Tuning a nanobody against a bacterial STAS/SEC14 domain

The surface this nanobody covers is a β-strand near the N-terminus of a bacterial STAS/SEC14 domain-containing protein, together with the loop that follows it and one face of a neighboring helix.

Target sequence: MSYTIAISENGQYIICRVIGSMTVEIGQEFAKEMDSISRANNIKRFLTDVREAPNISSIYQNYEYAYKDMIDLKLQRDIRSAILADTADATHNFLETVARNAGYDVRVFHDESAAIAWLNEEM

Starting nanobody: QVQLQESGGGLVQPGGSLRLSCAASGLTISRAYMSWYRQAPGKERELVATTSPSGSNIQYADSVKGRFTISRDNAKNTVSLQMNSLKPEDTAVYYCNLVEVESYPGGSYWGQGTQVTVSS

The two are predicted to dock like this:
């Protein structure tokens, strides 16, 4: 099992916890599942916990993910998405940049409380 | 070990009714979002109905509103789908899905499915 998915205690956001190295292939898998749960329960806020999962995909792979794969998967564009990474881990920053440039509301955090506070803000 | 077992499928004439049941074991559904999905041959799996842990938030696909009713029985650890006024387009394998509320490690679980056939 490369990841697990749950809904937060307050029902406001979907939580994906990734174990091991993060790749764009694994990202496509859980993105599809999170999108399905989002539509079923009308939850538009995602927390992806990658504190144990540095991003090992190439620059090109992450660019292609944001500009091609997310579109091909027909992922919702009105999602507030927090990526929670370990304090020393900058490997998710490029994906944040390219996903934001592609029109997705993605933000990297290194503090869980800050990520949750942002997810719980009114949109 | 979490397991979901669907039952209650079968063959029914158009306009008929069926009641599906999903029994969960290995965890209690009182802290879970419970859903029914269905998949017809050659089609993507689609949402039918979902209910929040308390039952206070229930959603239905537009195609089944007014005909299907999802209900949960936390004491029996089951979720049910009452299907009335069945149509041939309701023919599919119906799957029970469980998504845990924030637990470690957490998870989403699926049953093996139960076949519903509405023959015209």
């Amino acid at each position: 099992m490369s990841y697990t998915i749950a809904i937060s205690e307050n029902g406001q956001y979907i939580i994906c916890r990734v174990i091991g190295s993060m790749t764009v292939e694994i990202g496509q898998e859980f993105a599809k599942e999170m999108d399905s749960i989002s539509r079923a329960n009308n939850i538009k806020r995602f927390l992806t916990d990658v504190r144990e999962a540095p991003n090992i995909s190439s620059i090109y792979q992450n660019y292609e993910y944001a500009y091609k794969d997310m579109i091909d998967l027909k992922l919702q564009r009105d999602i507030r998405s927090a990526i929670l990474a370990d304090t020393a881990d900058a490997t998710h920053n490029f994906l944040e940049t390219v996903a934001r440039n592609a029109g997705y509301d993605v933000r990297v955090f290194h503090d869980e409380s800050a990520a949750i506070a942002w997810l719980n803000e009114e949109m | 070990q979490v397991q979901l077992q669907e039952s209650g499928g079968g063959l029914v004439q158009p306009g008929g009714s069926l009641r599906l049941s999903c029994a969960a074991s290995g965890l209690t559904i009182s802290r879970a979002y419970m859903s029914w999905y269905r998949q017809a041959p050659g089609k993507e799996r689609e949402l039918v109905a979902t209910t929040s842990p308390s039952g206070s938030n229930i959603q239905y696909a537009d195609s089944v509103k007014g005909r299907f009713t999802i209900s949960r029985d936390n004491a029996k650890n089951t979720v049910s789908l009452q299907m009335n006024s069945l149509k041939p387009e309701d023919t599919a394998v119906y799957y029970c899905n469980l998504v845990e509320v924030e637990s470690y490690p957490g998870g989403s679980y699926w049953g093996q499915g139960t076949q519903v056939t509405v023959s015209s």

Every structure and verdict here comes from a computed interface, with no affinity measured. Numbering is sequential along each chain, rather than by an antibody scheme.

At the start, the nanobody's CDR3 runs along the strand, with E100 and E102 hydrogen bonded, backbone to backbone, to target I7. Framework residues Y37 and L47 meet the target helix at S36 and A40. Each mutant is made from, and compared with, the best design so far, called the parent.

In CDR3, P105 makes a backbone hydrogen bond to target T4, and S108 hydrogen bonds to target E33. What does P105→R/S108→F do? The modelled interface improves, and this mutant becomes the parent. R105 has no lasting contact, and the binder's Y37 loses its bond to target S36, but F108 rests against target Y3, I5 and E33 and pairs with the I5 backbone. A ring bridging strand and helix plausibly helps, although the two mutations cannot be credited separately.

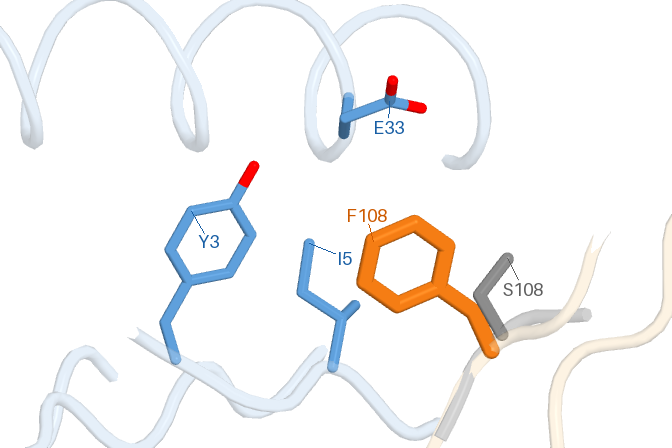
S108→F beside target Y3, I5 and E33, with the old side chain gray, the new one orange and target residues blue. In every panel, a dashed line is a polar contact in that particular model; a bond that most other predictions lack is treated as absent in the text.

Next door, the binder's G107 only grazes target I5 and A6. How does G107→N fare? It brings a large predicted gain and is carried forward. N107 lies against target T4 and hydrogen bonds to the backbone of I5. A short amide seems well suited to the polar groups along a strand edge.

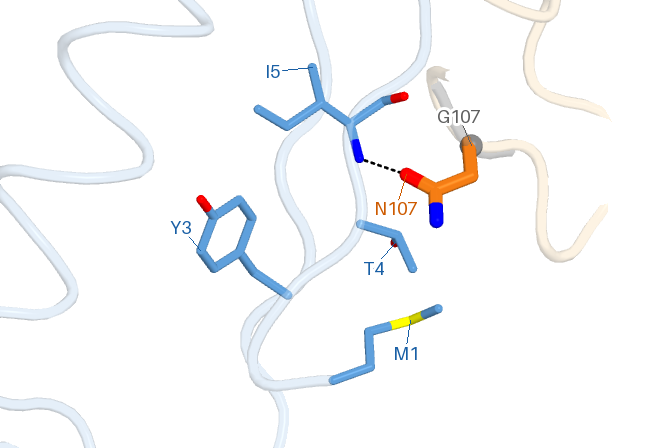
G107→N with target M1, Y3, T4 and I5.

V99 of CDR3 nestles against target A6, I7 and I37. What comes of adding one carbon, with V99→L? The calculation strongly disfavors it, finding no reliable binding pose, so valine stays. Leucine is also hydrophobic, which suggests that its length or branching fits poorly between strand and helix.

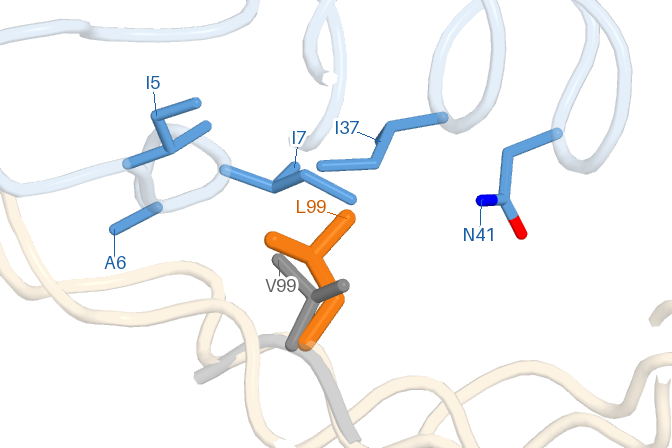
V99→L overlaid on the parent's pose, near target A6, I7 and I37.

The binder's G106 brushes target T4, I5 and A6. What happens with G106→M? The result is a large predicted loss, and the nanobody can no longer be placed with confidence. There may be no room for a side chain, or the loop may need backbone angles that glycine alone adopts easily.

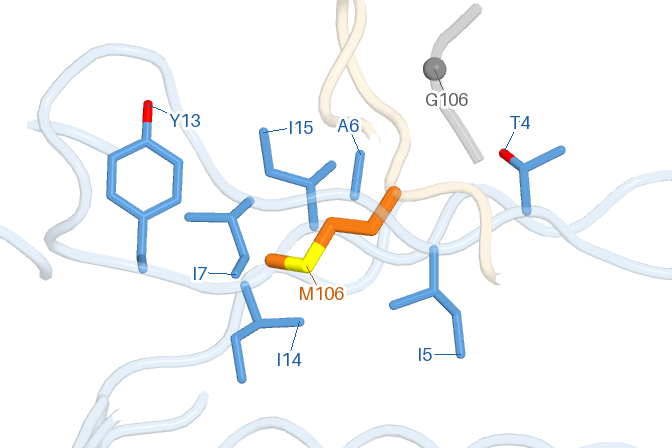
G106→M overlaid on the parent's pose, near target I5, A6 and I15.

What about G106→D/F108→Q, replacing both that glycine and the ring that lies on target Y3, I5 and E33? This mutant underperforms badly in silico and has no dependable pose. Crowding a charge against the strand and removing aromatic packing could each contribute.

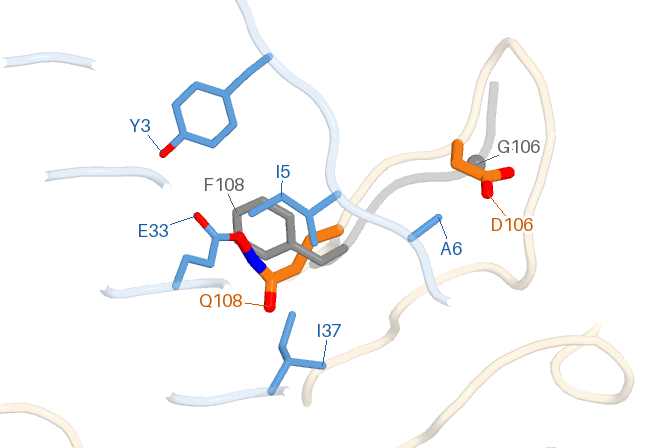
G106→D/F108→Q with target Y3, I5, A6 and E33.

Over in CDR2, T50 hydrogen bonds to target N41. How is T50→Y received? The modelled interface deteriorates sharply, leaving the docking uncertain. Tyrosine keeps a hydroxyl but carries it much farther out, on a ring that is probably too bulky beside the helix.

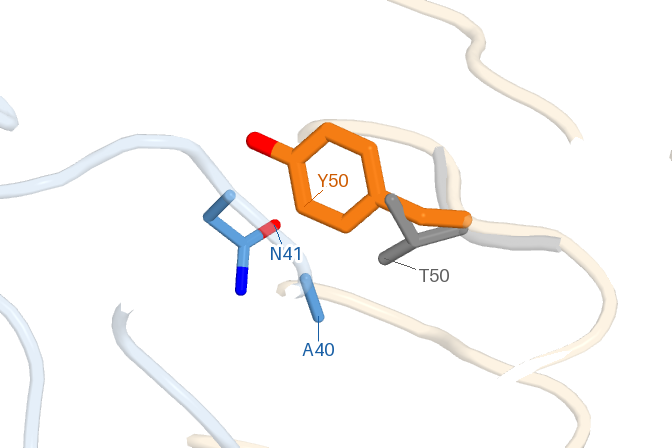
T50→Y overlaid on the parent's pose, near target A40 and N41.

The binder's S52 has no regular partner, while its N107 engages target T4 and I5. Where does S52→N/N107→G lead? To a large predicted loss. N52 also lacks a steady partner, and G107 only skims T4 and I5, though the binder's E102 picks up contact with target S8. Undoing the earlier asparagine gain is likely explanation enough.

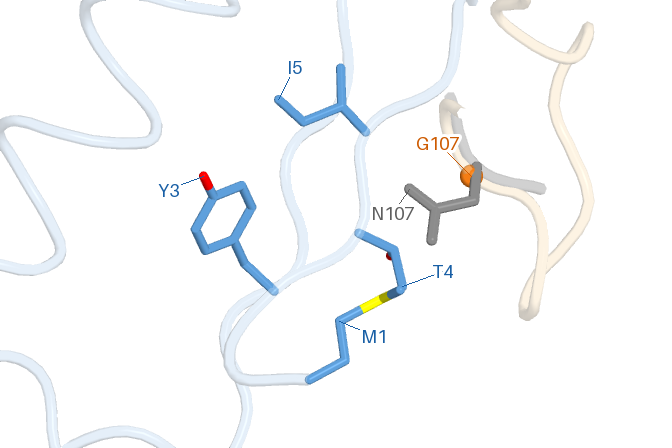
N107→G with target M1, Y3, T4 and I5.

Suppose the same asparagine, on target T4 and I5, gives way to a longer hydrogen bond donor: what does N107→R do? It is heavily disfavored by the calculation. R107 hardly reaches I5, and new contacts from framework Y37 and R45 to target S36 do not compensate. With glycine and arginine both behind, asparagine's particular reach appears to matter.

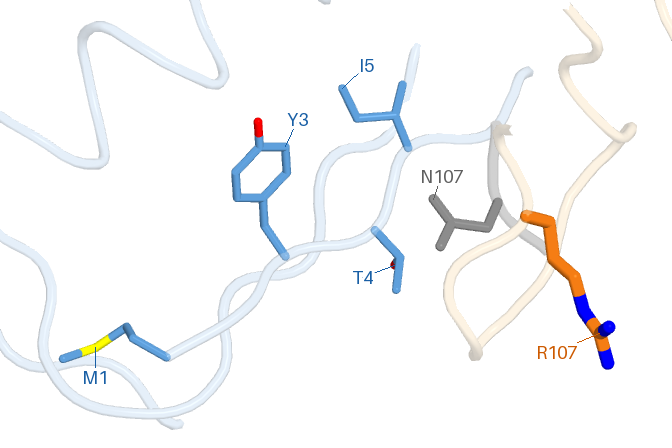
N107→R with target M1, Y3, T4 and I5.

Y104 in CDR3 makes no sustained contact with the target. Does Y104→E change anything? It outperforms the parent in silico and takes its place. E104 makes no sustained contact either, so the contacts do not explain the gain.

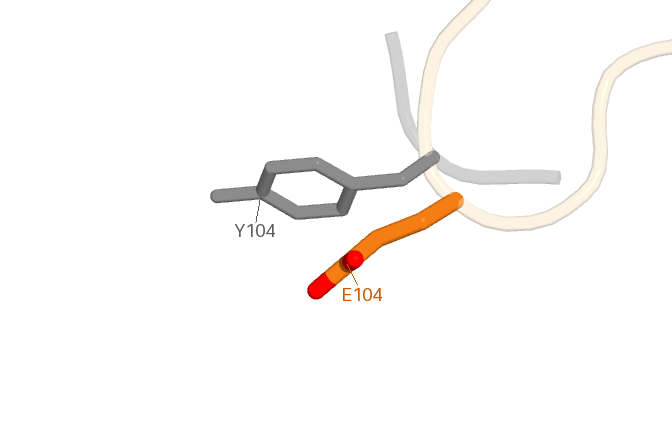
Y104→E, with no target residue near enough to draw.

R31 in CDR1 forms a salt bridge with target E9, and the binder's G106 still skirts the strand. What follows from R31→S/G106→H? A large predicted loss follows, with no trustworthy pose. Serine cannot make the salt bridge, but histidine in place of the glycine might account for the result alone.

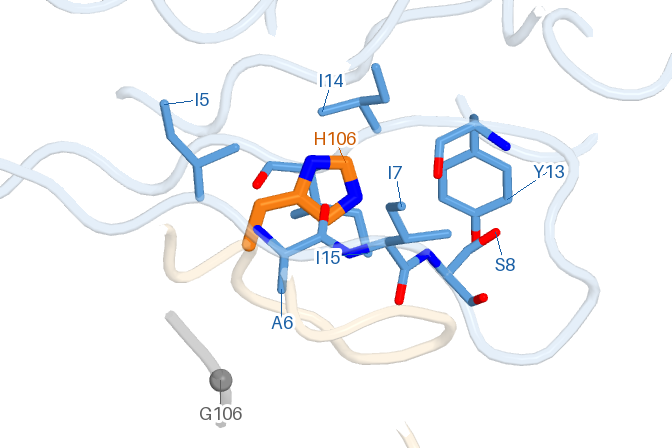
G106→H overlaid on the parent's pose, near target I5, A6 and I15.

How does a lone aromatic mutation, G106→Y, fare at this light contact with target T4, I5 and A6? It falls far behind the parent in silico, and no convincing complex emerges. As with methionine, limited space or a need for glycine's flexibility is the likely cause.

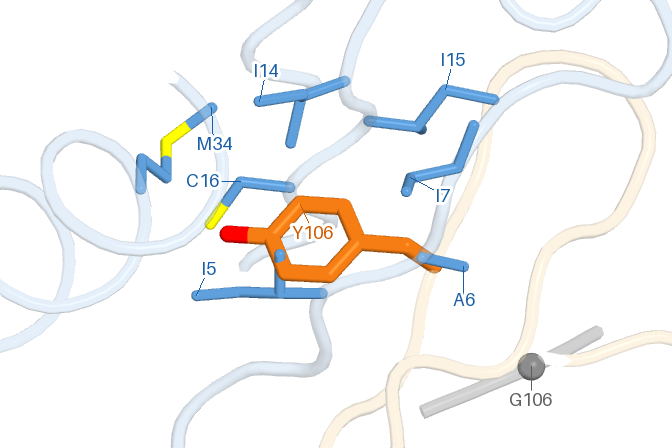
G106→Y overlaid on the parent's pose, near target I5, A6 and I15.

The binder's Y33 leans on target I7 and N41, and its V101 on target E9. What should we expect of Y33→M/V101→R? The modelled interface deteriorates greatly, and the pose becomes unreliable. Arginine could in principle pair with E9, but losing the ring, the compact valine or both apparently costs more.

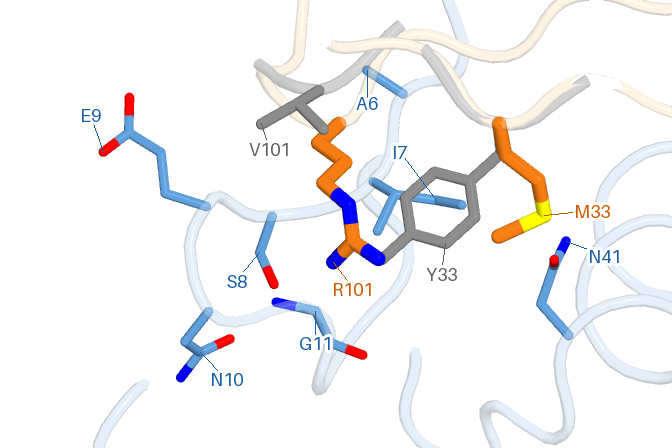
Y33→M/V101→R overlaid on the parent's pose, near target I7, E9 and N41.

The binder's F108 offers its side chain to target Y3, I5 and E33, and its backbone to I5. What is the effect of F108→P? The calculation strongly disfavors it and settles on no clear pose. Proline lacks both an aromatic ring and a backbone NH, so it probably disrupts packing and strand pairing together.

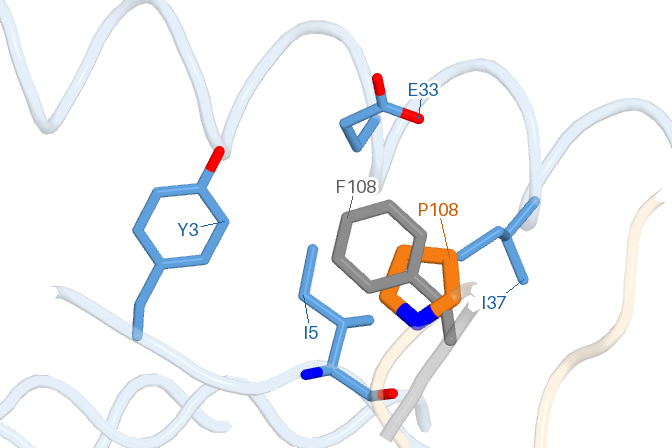
F108→P overlaid on the parent's pose, near target Y3, I5 and E33.

E102 in CDR3 pairs with the backbone of target I7, touches I15 and forms a salt bridge with R17. What if it changes along with the glycine beside the strand, in E102→Y/G106→Q? The predicted loss is large, and the placement is doubtful. Tyrosine gives up the charge that complements R17, though the glycine mutation prevents us from judging that cost.

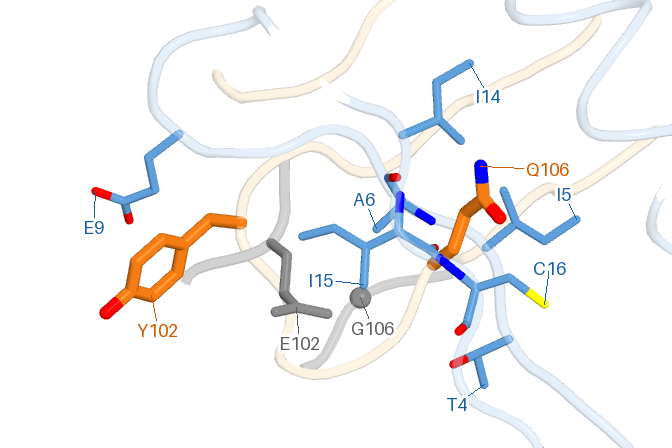
E102→Y/G106→Q overlaid on the parent's pose, near target A6, E9 and I15.

Y33→K/G106→D puts charges where the binder's ring meets target I7 and N41 and where its glycine passes the strand. How does it do? It underperforms severely in silico, without a credible pose. Either charge may be hard to bury, and the effects cannot be separated.

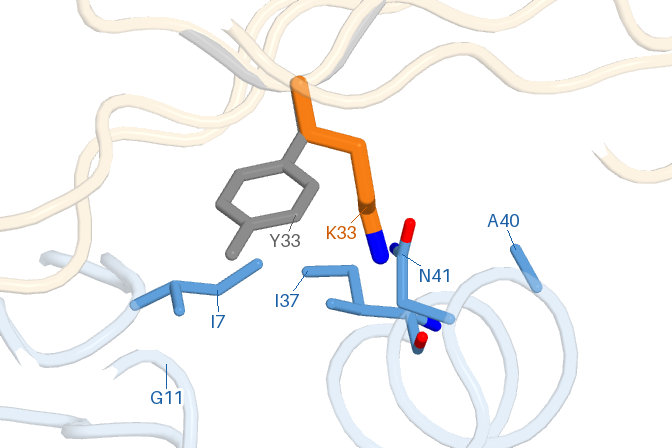
Y33→K overlaid on the parent's pose, near target I7, I37 and N41.

Between them, the binder's N107 and F108 cover target Y3, T4, I5 and E33. What does N107→G/F108→N yield? A large predicted loss. G107 makes a backbone hydrogen bond with target I5, but N108 only glances off I5, E33 and I37. Backbone pairing seemingly cannot replace what the two side chains supply.

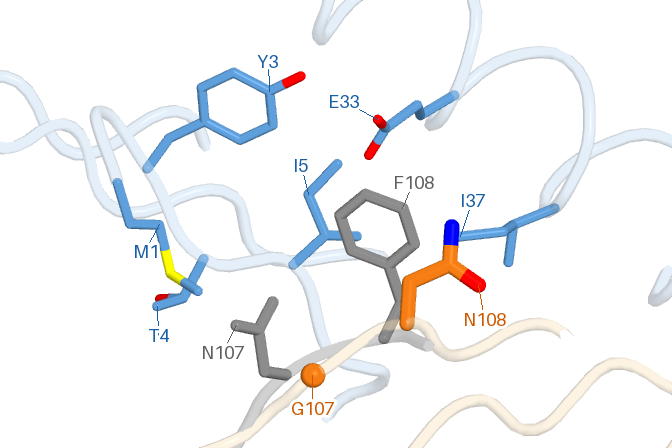
N107→G/F108→N with target Y3, T4, I5 and E33.

The best design overall therefore carries Y104→E/P105→R/G107→N/S108→F. It far outperforms the starting nanobody in silico, and its interface is predicted with confidence.

Final nanobody: QVQLQESGGGLVQPGGSLRLSCAASGLTISRAYMSWYRQAPGKERELVATTSPSGSNIQYADSVKGRFTISRDNAKNTVSLQMNSLKPEDTAVYYCNLVEVESERGNFYWGQGTQVTVSS

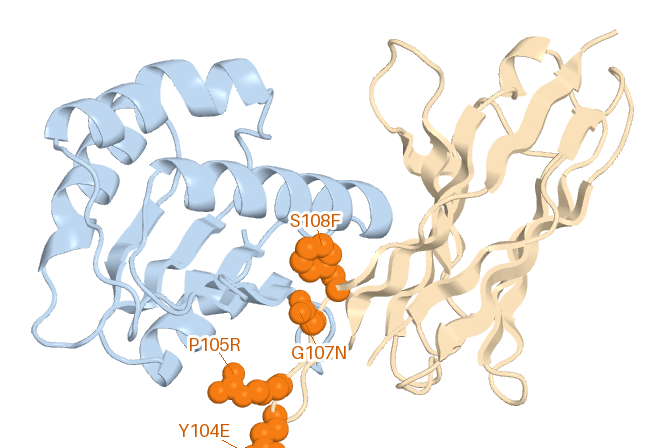
The whole final complex, with the target pale blue, the binder pale orange and side chains that differ from the start as orange spheres.

What, then, does this target want? The predictions favor a CDR3 that pairs with the target backbone at I5 and I7. Along that loop they prefer a compact valine at 99, glycine at 106, a short amide at 107, and an aromatic ring with an available backbone NH at 108. Glutamate is preferred to tyrosine at 104, for no evident structural reason.

Around this core, the final model has salt bridges from binder R31, R45 and E102 to target E9, E33 and R17, respectively. Binder Y33 and T50 meet target N41, while framework Y37, L47 and W110 hold the helix. Most of these positions are never mutated alone, so their individual worth is less certain.

The predictions argue against adding bulk at binder positions 50, 99 or 106, replacing N107 with glycine or arginine, and putting proline at 108. On the weaker evidence of paired mutations, they also discourage a polar side chain at 108, removing the ring at 33, or giving up the charges at 31 and 102.